Scientist: How does a nanobody grip a helix surface rich in alanine and glycine, with few large side chains to hold and charged residues around its edges? The target is 4-oxalocrotonate tautomerase from Pseudomonadota, and both chains are numbered sequentially, without an antibody scheme.

The target sequence is MPLVRIDLRKGKDAAFRRDVGKAVYEAMLSVGVPKDDRFQVISEHDAGNFLFDPDYLGIHRSDDLVIVQITWNEGRTLEQKKALYKAIAGGLSALGVRPEDVFINLVEVKKENWSFGNGVAQYAS

The starting nanobody is DVQLVESGGGLVQPGGSLRLSCAASGRTDSINSVGWFRQAPGKEREFIGAISFELDMTYYALSEKGRFTISRDNSKNTLYLQMNSLRPEDTAVYYCAAILRGSSISRYFKYWGQGTLVTVSS

Co-folded model of the target and the binder:
């Protein structure tokens, strides 16, 4: 079960934001995430609230930076993670986002760290 | 500026196939990606998919995967949409659109063709 956070600058229309969310979702399907597992929060930020190093590790970023954070259960291989990074970058590139402006962070958690509602840990029996 | 012209639309029976073409002209060397959209009567325009020239990767937003294939011919500045196993619900005006390299993504798909009608009917 993944939880996805997508953060970007204000100034993109709703169609773009929807398509970015869908591209990330379909990239996750390509690495084995179940079809019905989609939870996404898309947040727009004013310039003063969206601060980044424009050249970290020699990768030049612009104000079109899209930050994608995915929280999901541990257990995927490095090869699967690399495939995911490429699929996300590819999908977002088709929508006009330069690969240098695609910033991805994975947060791996144990199944016991989820409560999907009702105050219950559904994965911990 | 970029100009886009769709062709290949027409009447086809259910279960049939069509290949749509999108011919690009003008500043074609500045294209980042080209995509296909469709609009059925009384519905909002629907994004089908796009190809990124930089990564040479195809993205499909439409859940009709496996039936539709996007490809291109760089020598002719032409994008194709191969549609197979067509159904009456695929009846729509089909558009191609482009995103230019180096522009802010606030310009997204800005350059549009006039559309080509596909009718799927027995």

Colleague: All the structures and outcomes here are computed predictions, untested by experiment. At the start, the binder's Ser33 and Ser52 hydrogen-bond to the target's Ala94 backbone and Ser93, respectively. The binder's Phe47, Tyr59, Ile99 and Tyr108 gather around target Leu95.

Scientist: The first round is L55K in CDR2, where leucine rests against target Ser93 and Pro99. Is that a stronger binder, a weaker binder, or no change?

Colleague: A much weaker binder is predicted, so the starting design remains the current lead. The variant has no reliable placement on the target. Possibly a charge is costly where leucine makes nonpolar contact.

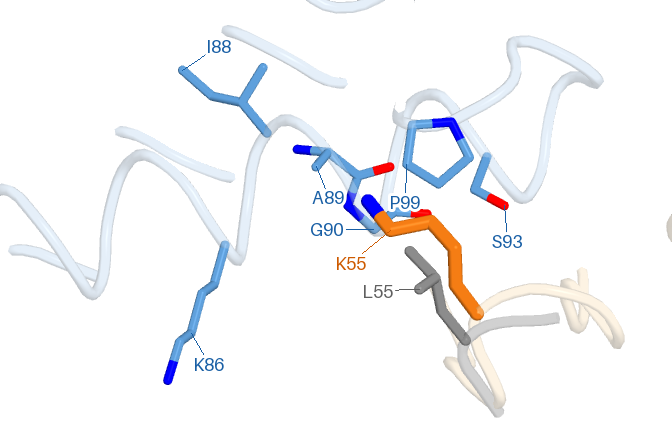
L55K is overlaid on the earlier pose near target Lys86, Ser93 and Pro99, with the old side chain gray, the new one orange and target residues blue. Throughout, dashed lines are the polar contacts of just the one model drawn; the text goes by what most predictions agree on, which may be fewer bonds.

Scientist: In CDR1, Ser33 touches target Ala94 and hydrogen-bonds to its backbone. What does S33G do to binding?

Colleague: It greatly weakens predicted binding, and serine stays. The binding geometry becomes uncertain. Glycine has no hydroxyl and may also loosen the loop.

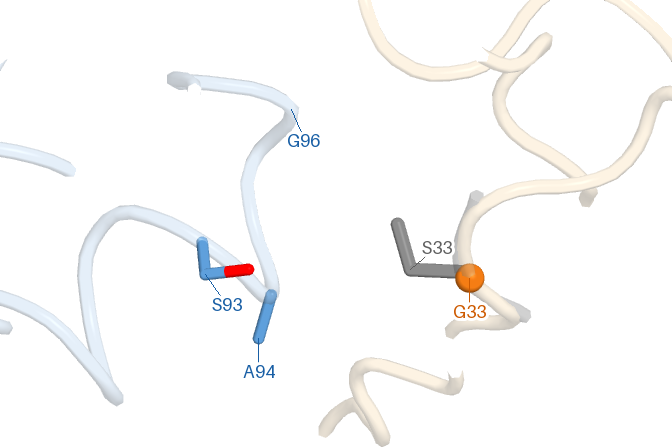
S33G is overlaid on the earlier pose beside target Ser93, Ala94 and Gly96.

Scientist: Its neighbor Asn32 only grazes target Ser93 and Gly96. Does N32Y enhance binding?

Colleague: Yes, predicted binding improves, and this becomes the current lead. Tyr32 lies against both residues and hydrogen-bonds to Ser93. Its ring probably covers backbone that glycine leaves exposed. Elsewhere, binder Glu54 no longer sits near the like charge of target Glu100, and binder Ile105 loses contact with target Val97.

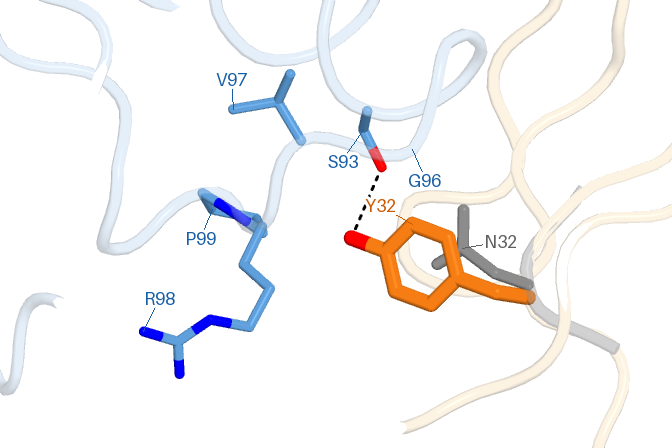
N32Y is shown with target Ser93 and Gly96 through Pro99.

Scientist: S33D puts aspartate in place of the serine bonded to target Ala94. Stronger, weaker or unchanged?

Colleague: Far weaker in the prediction, with no dependable pose, so it is dropped. Aspartate is larger and charged, and normally cannot donate a side-chain hydrogen bond, which may make it a poor partner for this backbone.

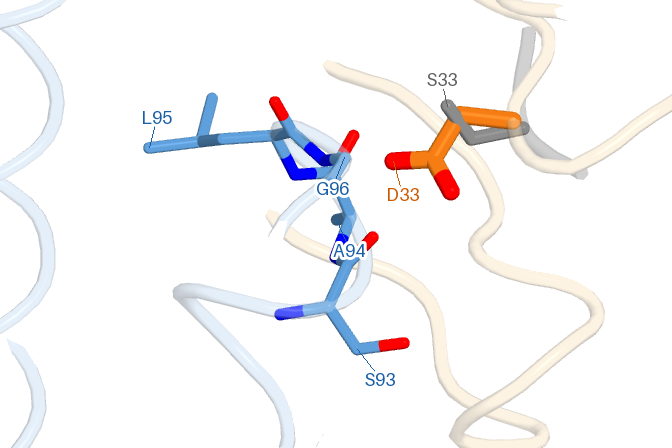
S33D is overlaid on the earlier pose near target Ser93 through Gly96.

Scientist: What does L55W do, replacing the leucine against target Ser93 and Pro99?

Colleague: It weakens modelled binding, and the current lead stands. Tryptophan touches the same residues, while binder Tyr59 loses a contact with target Glu26. The added bulk finds no new partner and may shift the binder.

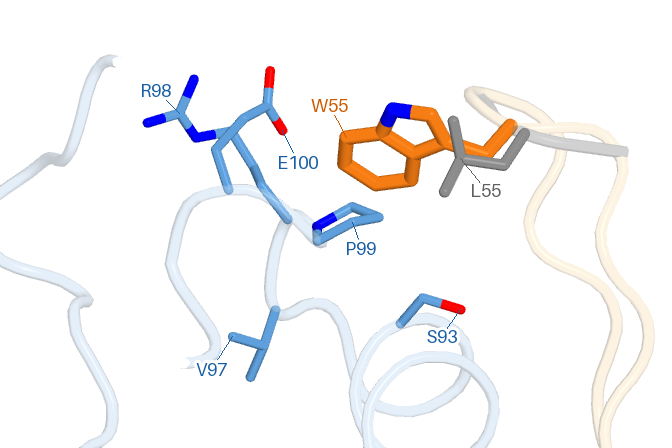
L55W is shown near target Ser93, Arg98 and Pro99, with the old binder overlaid on the new pose.

Scientist: S33G comes up again, now alongside Tyr32, removing the hydroxyl that meets target Ala94. Does it enhance binding here?

Colleague: No, predicted binding falls sharply, and serine is kept. Again no trustworthy pose emerges, suggesting that the neighboring ring cannot make up for the loss.

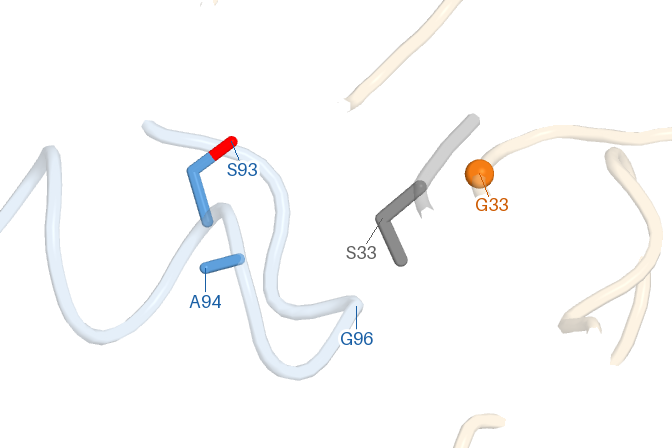
S33G is shown with target Ser93, Ala94 and Gly96.

Scientist: Ser52 in CDR2 hydrogen-bonds to target Ser93 and touches Ala94. Where does S52R fall: stronger, weaker or no change?

Colleague: Much weaker, as computed, and it is set aside. The variant cannot be placed with confidence. Arginine probably lacks room where serine fits close to the helix.

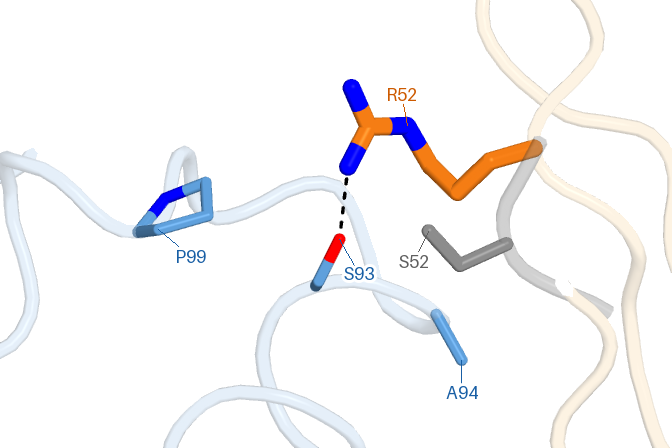
S52R is shown with target Ser93, Ala94 and Pro99.

Scientist: Binder Leu55 still sits on target Ser93 and Pro99. What does L55M do to binding?

Colleague: It greatly strengthens predicted binding and joins Tyr32 in the current lead. Met55 keeps those contacts and adds target Ala89 and Gly90. Binder Met57 also gains contact with target Lys86, and binder Ala61 regains a backbone hydrogen bond to target Lys22. A flexible, unbranched, uncharged chain seems to follow this surface better than leucine, tryptophan or lysine.

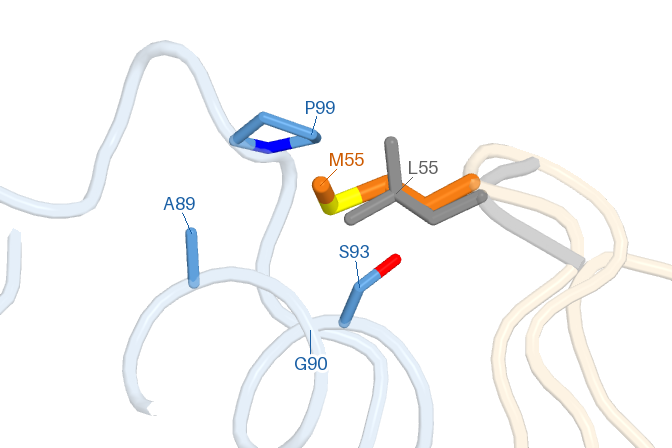
L55M is shown with target Ala89, Gly90, Ser93 and Pro99.

Scientist: Binder Tyr32 now touches target Ser93 and Gly96, with hydrogen bonds to Ser93 and the Val97 backbone. Does Y32F enhance binding?

Colleague: Yes, it is expected to, and Phe32 is carried forward. The hydrogen bonds go, but the ring lies across target Ser93, Gly96, Val97 and Arg98. Broad packing apparently matters more here than the hydroxyl, which must shed water to make its bonds.

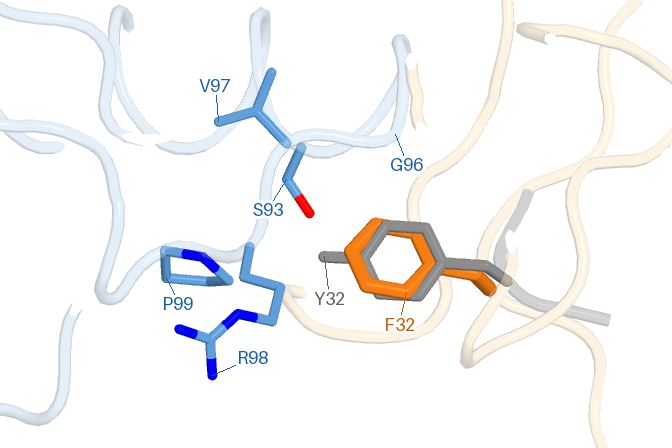
Y32F is shown with target Ser93 and Gly96 through Pro99.

Scientist: Met57 in CDR2 contacts target Lys86 and Gly90. Is M57Y stronger, weaker or the same?

Colleague: Stronger by prediction, so it enters the current lead. Tyr57 covers target Ala87, Gly90 and Gly91, and binder Tyr59 gains contact with target Ala94. Those small residues probably form a flat patch that suits a ring.

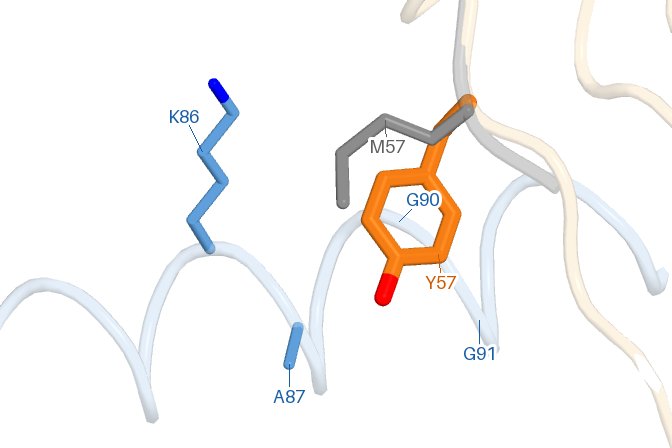
M57Y is shown with target Lys86, Ala87, Gly90 and Gly91.

Scientist: What does F32L do, replacing the ring over target Ser93 and Gly96 through Arg98?

Colleague: It weakens predicted binding, so phenylalanine stays. Leucine makes no lasting contact with the target, and binder Tyr59 loses target Ala94. Hydrophobicity alone seems insufficient without the ring's reach and flat face.

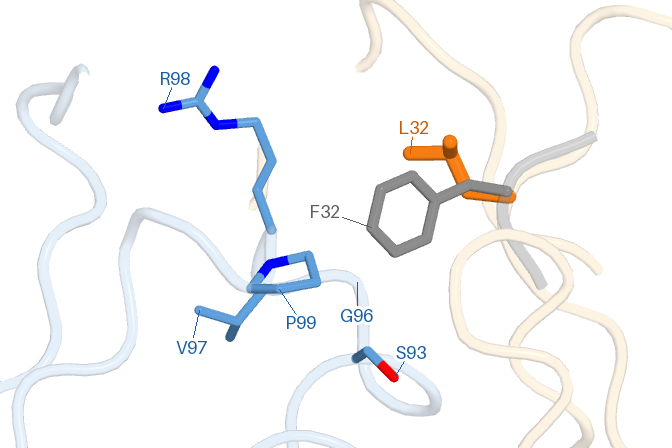
F32L is shown with target Ser93 and Gly96 through Pro99.

Scientist: Glu54 in CDR2 leans on target Pro99. Does the E54L substitution enhance binding?

Colleague: No, it reduces computed binding, and glutamate remains. Leucine still touches Pro99, while binder Tyr59 again loses target Ala94. The contacts at position 54 itself do not explain the decline.

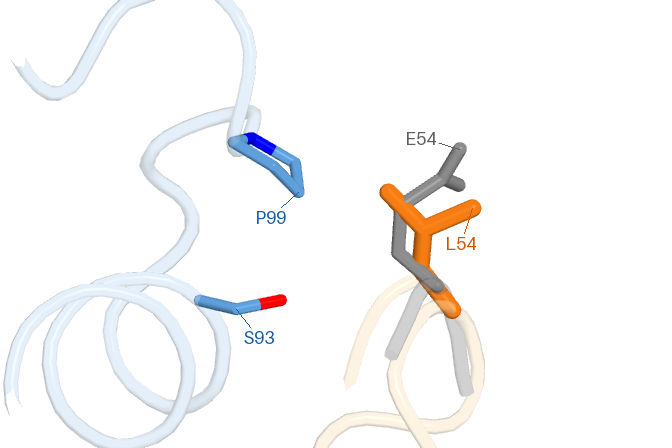
E54L is shown with target Ser93 and Pro99.

Scientist: Y57Q replaces the ring on target Ala87, Gly90 and Gly91. Stronger binder, weaker binder, or no change?

Colleague: A weaker binder is predicted, and tyrosine is retained. Glutamine reaches only Gly90, and the contact between binder Tyr59 and target Ala94 disappears. Like methionine, it probably covers this patch less well than a ring.

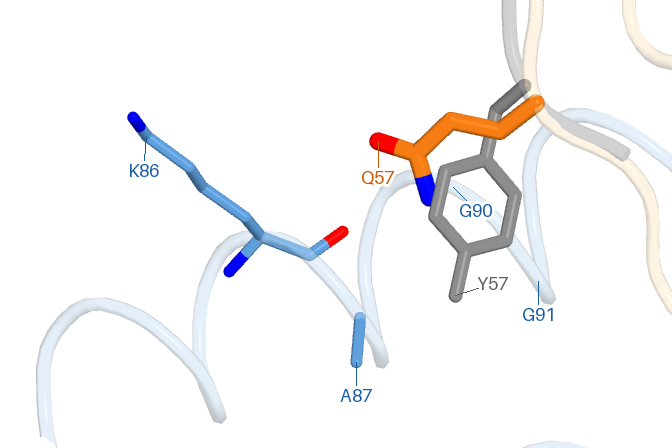
Y57Q is shown with target Lys86, Ala87, Gly90 and Gly91.

Scientist: With Phe32, Met55 and Tyr57 in place, binder Ser33 still bonds to target Ala94. What does S33G do now?

Colleague: It severely weakens predicted binding and is not kept. Gly33 has no consistent target contact, and binder Tyr108 loses its packing against target Asp19. The gains elsewhere appear unable to replace this serine.

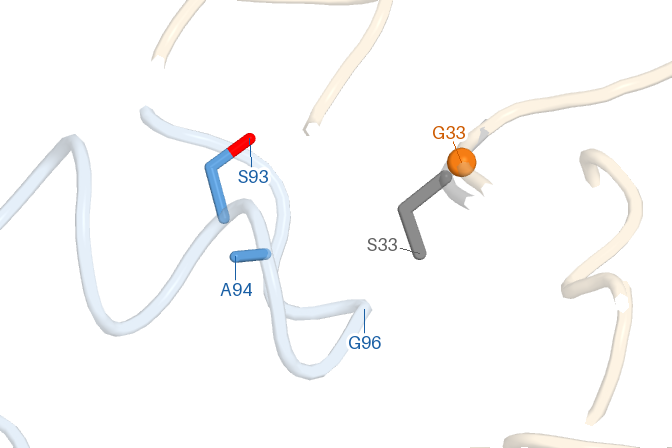
S33G is shown beside target Ser93, Ala94 and Gly96.

Scientist: Ser106 in CDR3 just brushes target Gly11 and Asp13. Does S106R enhance binding?

Colleague: No, predicted binding is essentially unaltered, and the current lead holds. Arginine rests against Gly11, with no salt bridge to Asp13 evident. The position may be too peripheral for that contact to matter.

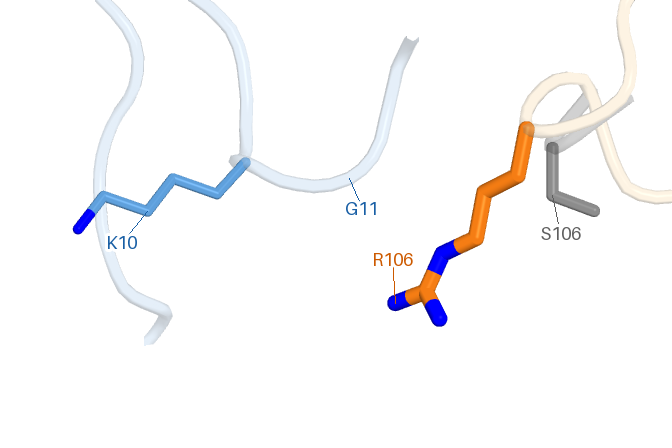
S106R is shown with target Lys10 and Gly11.

Scientist: Which design is best overall?

Colleague: The one carrying N32F, L55M and M57Y. It is predicted to bind far better than the start, with a confidently modelled interface.

Its sequence is DVQLVESGGGLVQPGGSLRLSCAASGRTDSIFSVGWFRQAPGKEREFIGAISFEMDYTYYALSEKGRFTISRDNSKNTLYLQMNSLRPEDTAVYYCAAILRGSSISRYFKYWGQGTLVTVSS

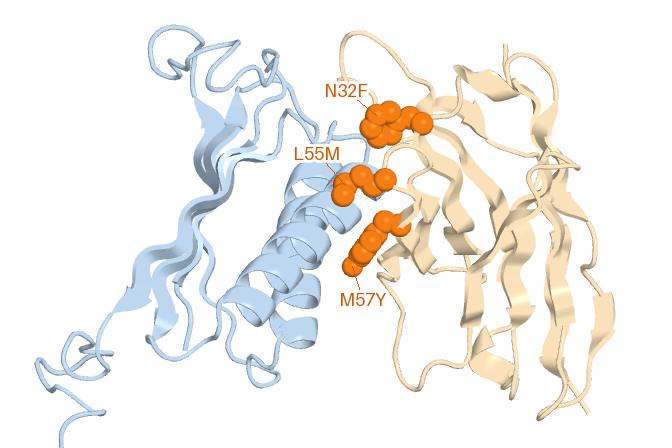
The final complex shows the target in pale blue and the binder in pale orange, with side chains that differ from the start as orange spheres.

Scientist: So what does this target want from a binder?

Colleague: The predictions favor small hydrogen-bonding residues close to the helix, with broad packing around them. Binder Ser33 and Ser52 meet target Ala94 and Ser93. Around them, the favored choices are phenylalanine at 32 over the target's Gly96 loop, methionine at 55 between target Ala89 and Pro99, and tyrosine at 57 on target Gly90 and Gly91. The binder's Phe47, Tyr59, Ile99, Ile105 and Tyr108 extend the interface, though no round varies them.

The predictions disfavor glycine or aspartate at 33, arginine at 52, leucine at 54, lysine or tryptophan at 55, and giving up the ring at 32 or 57.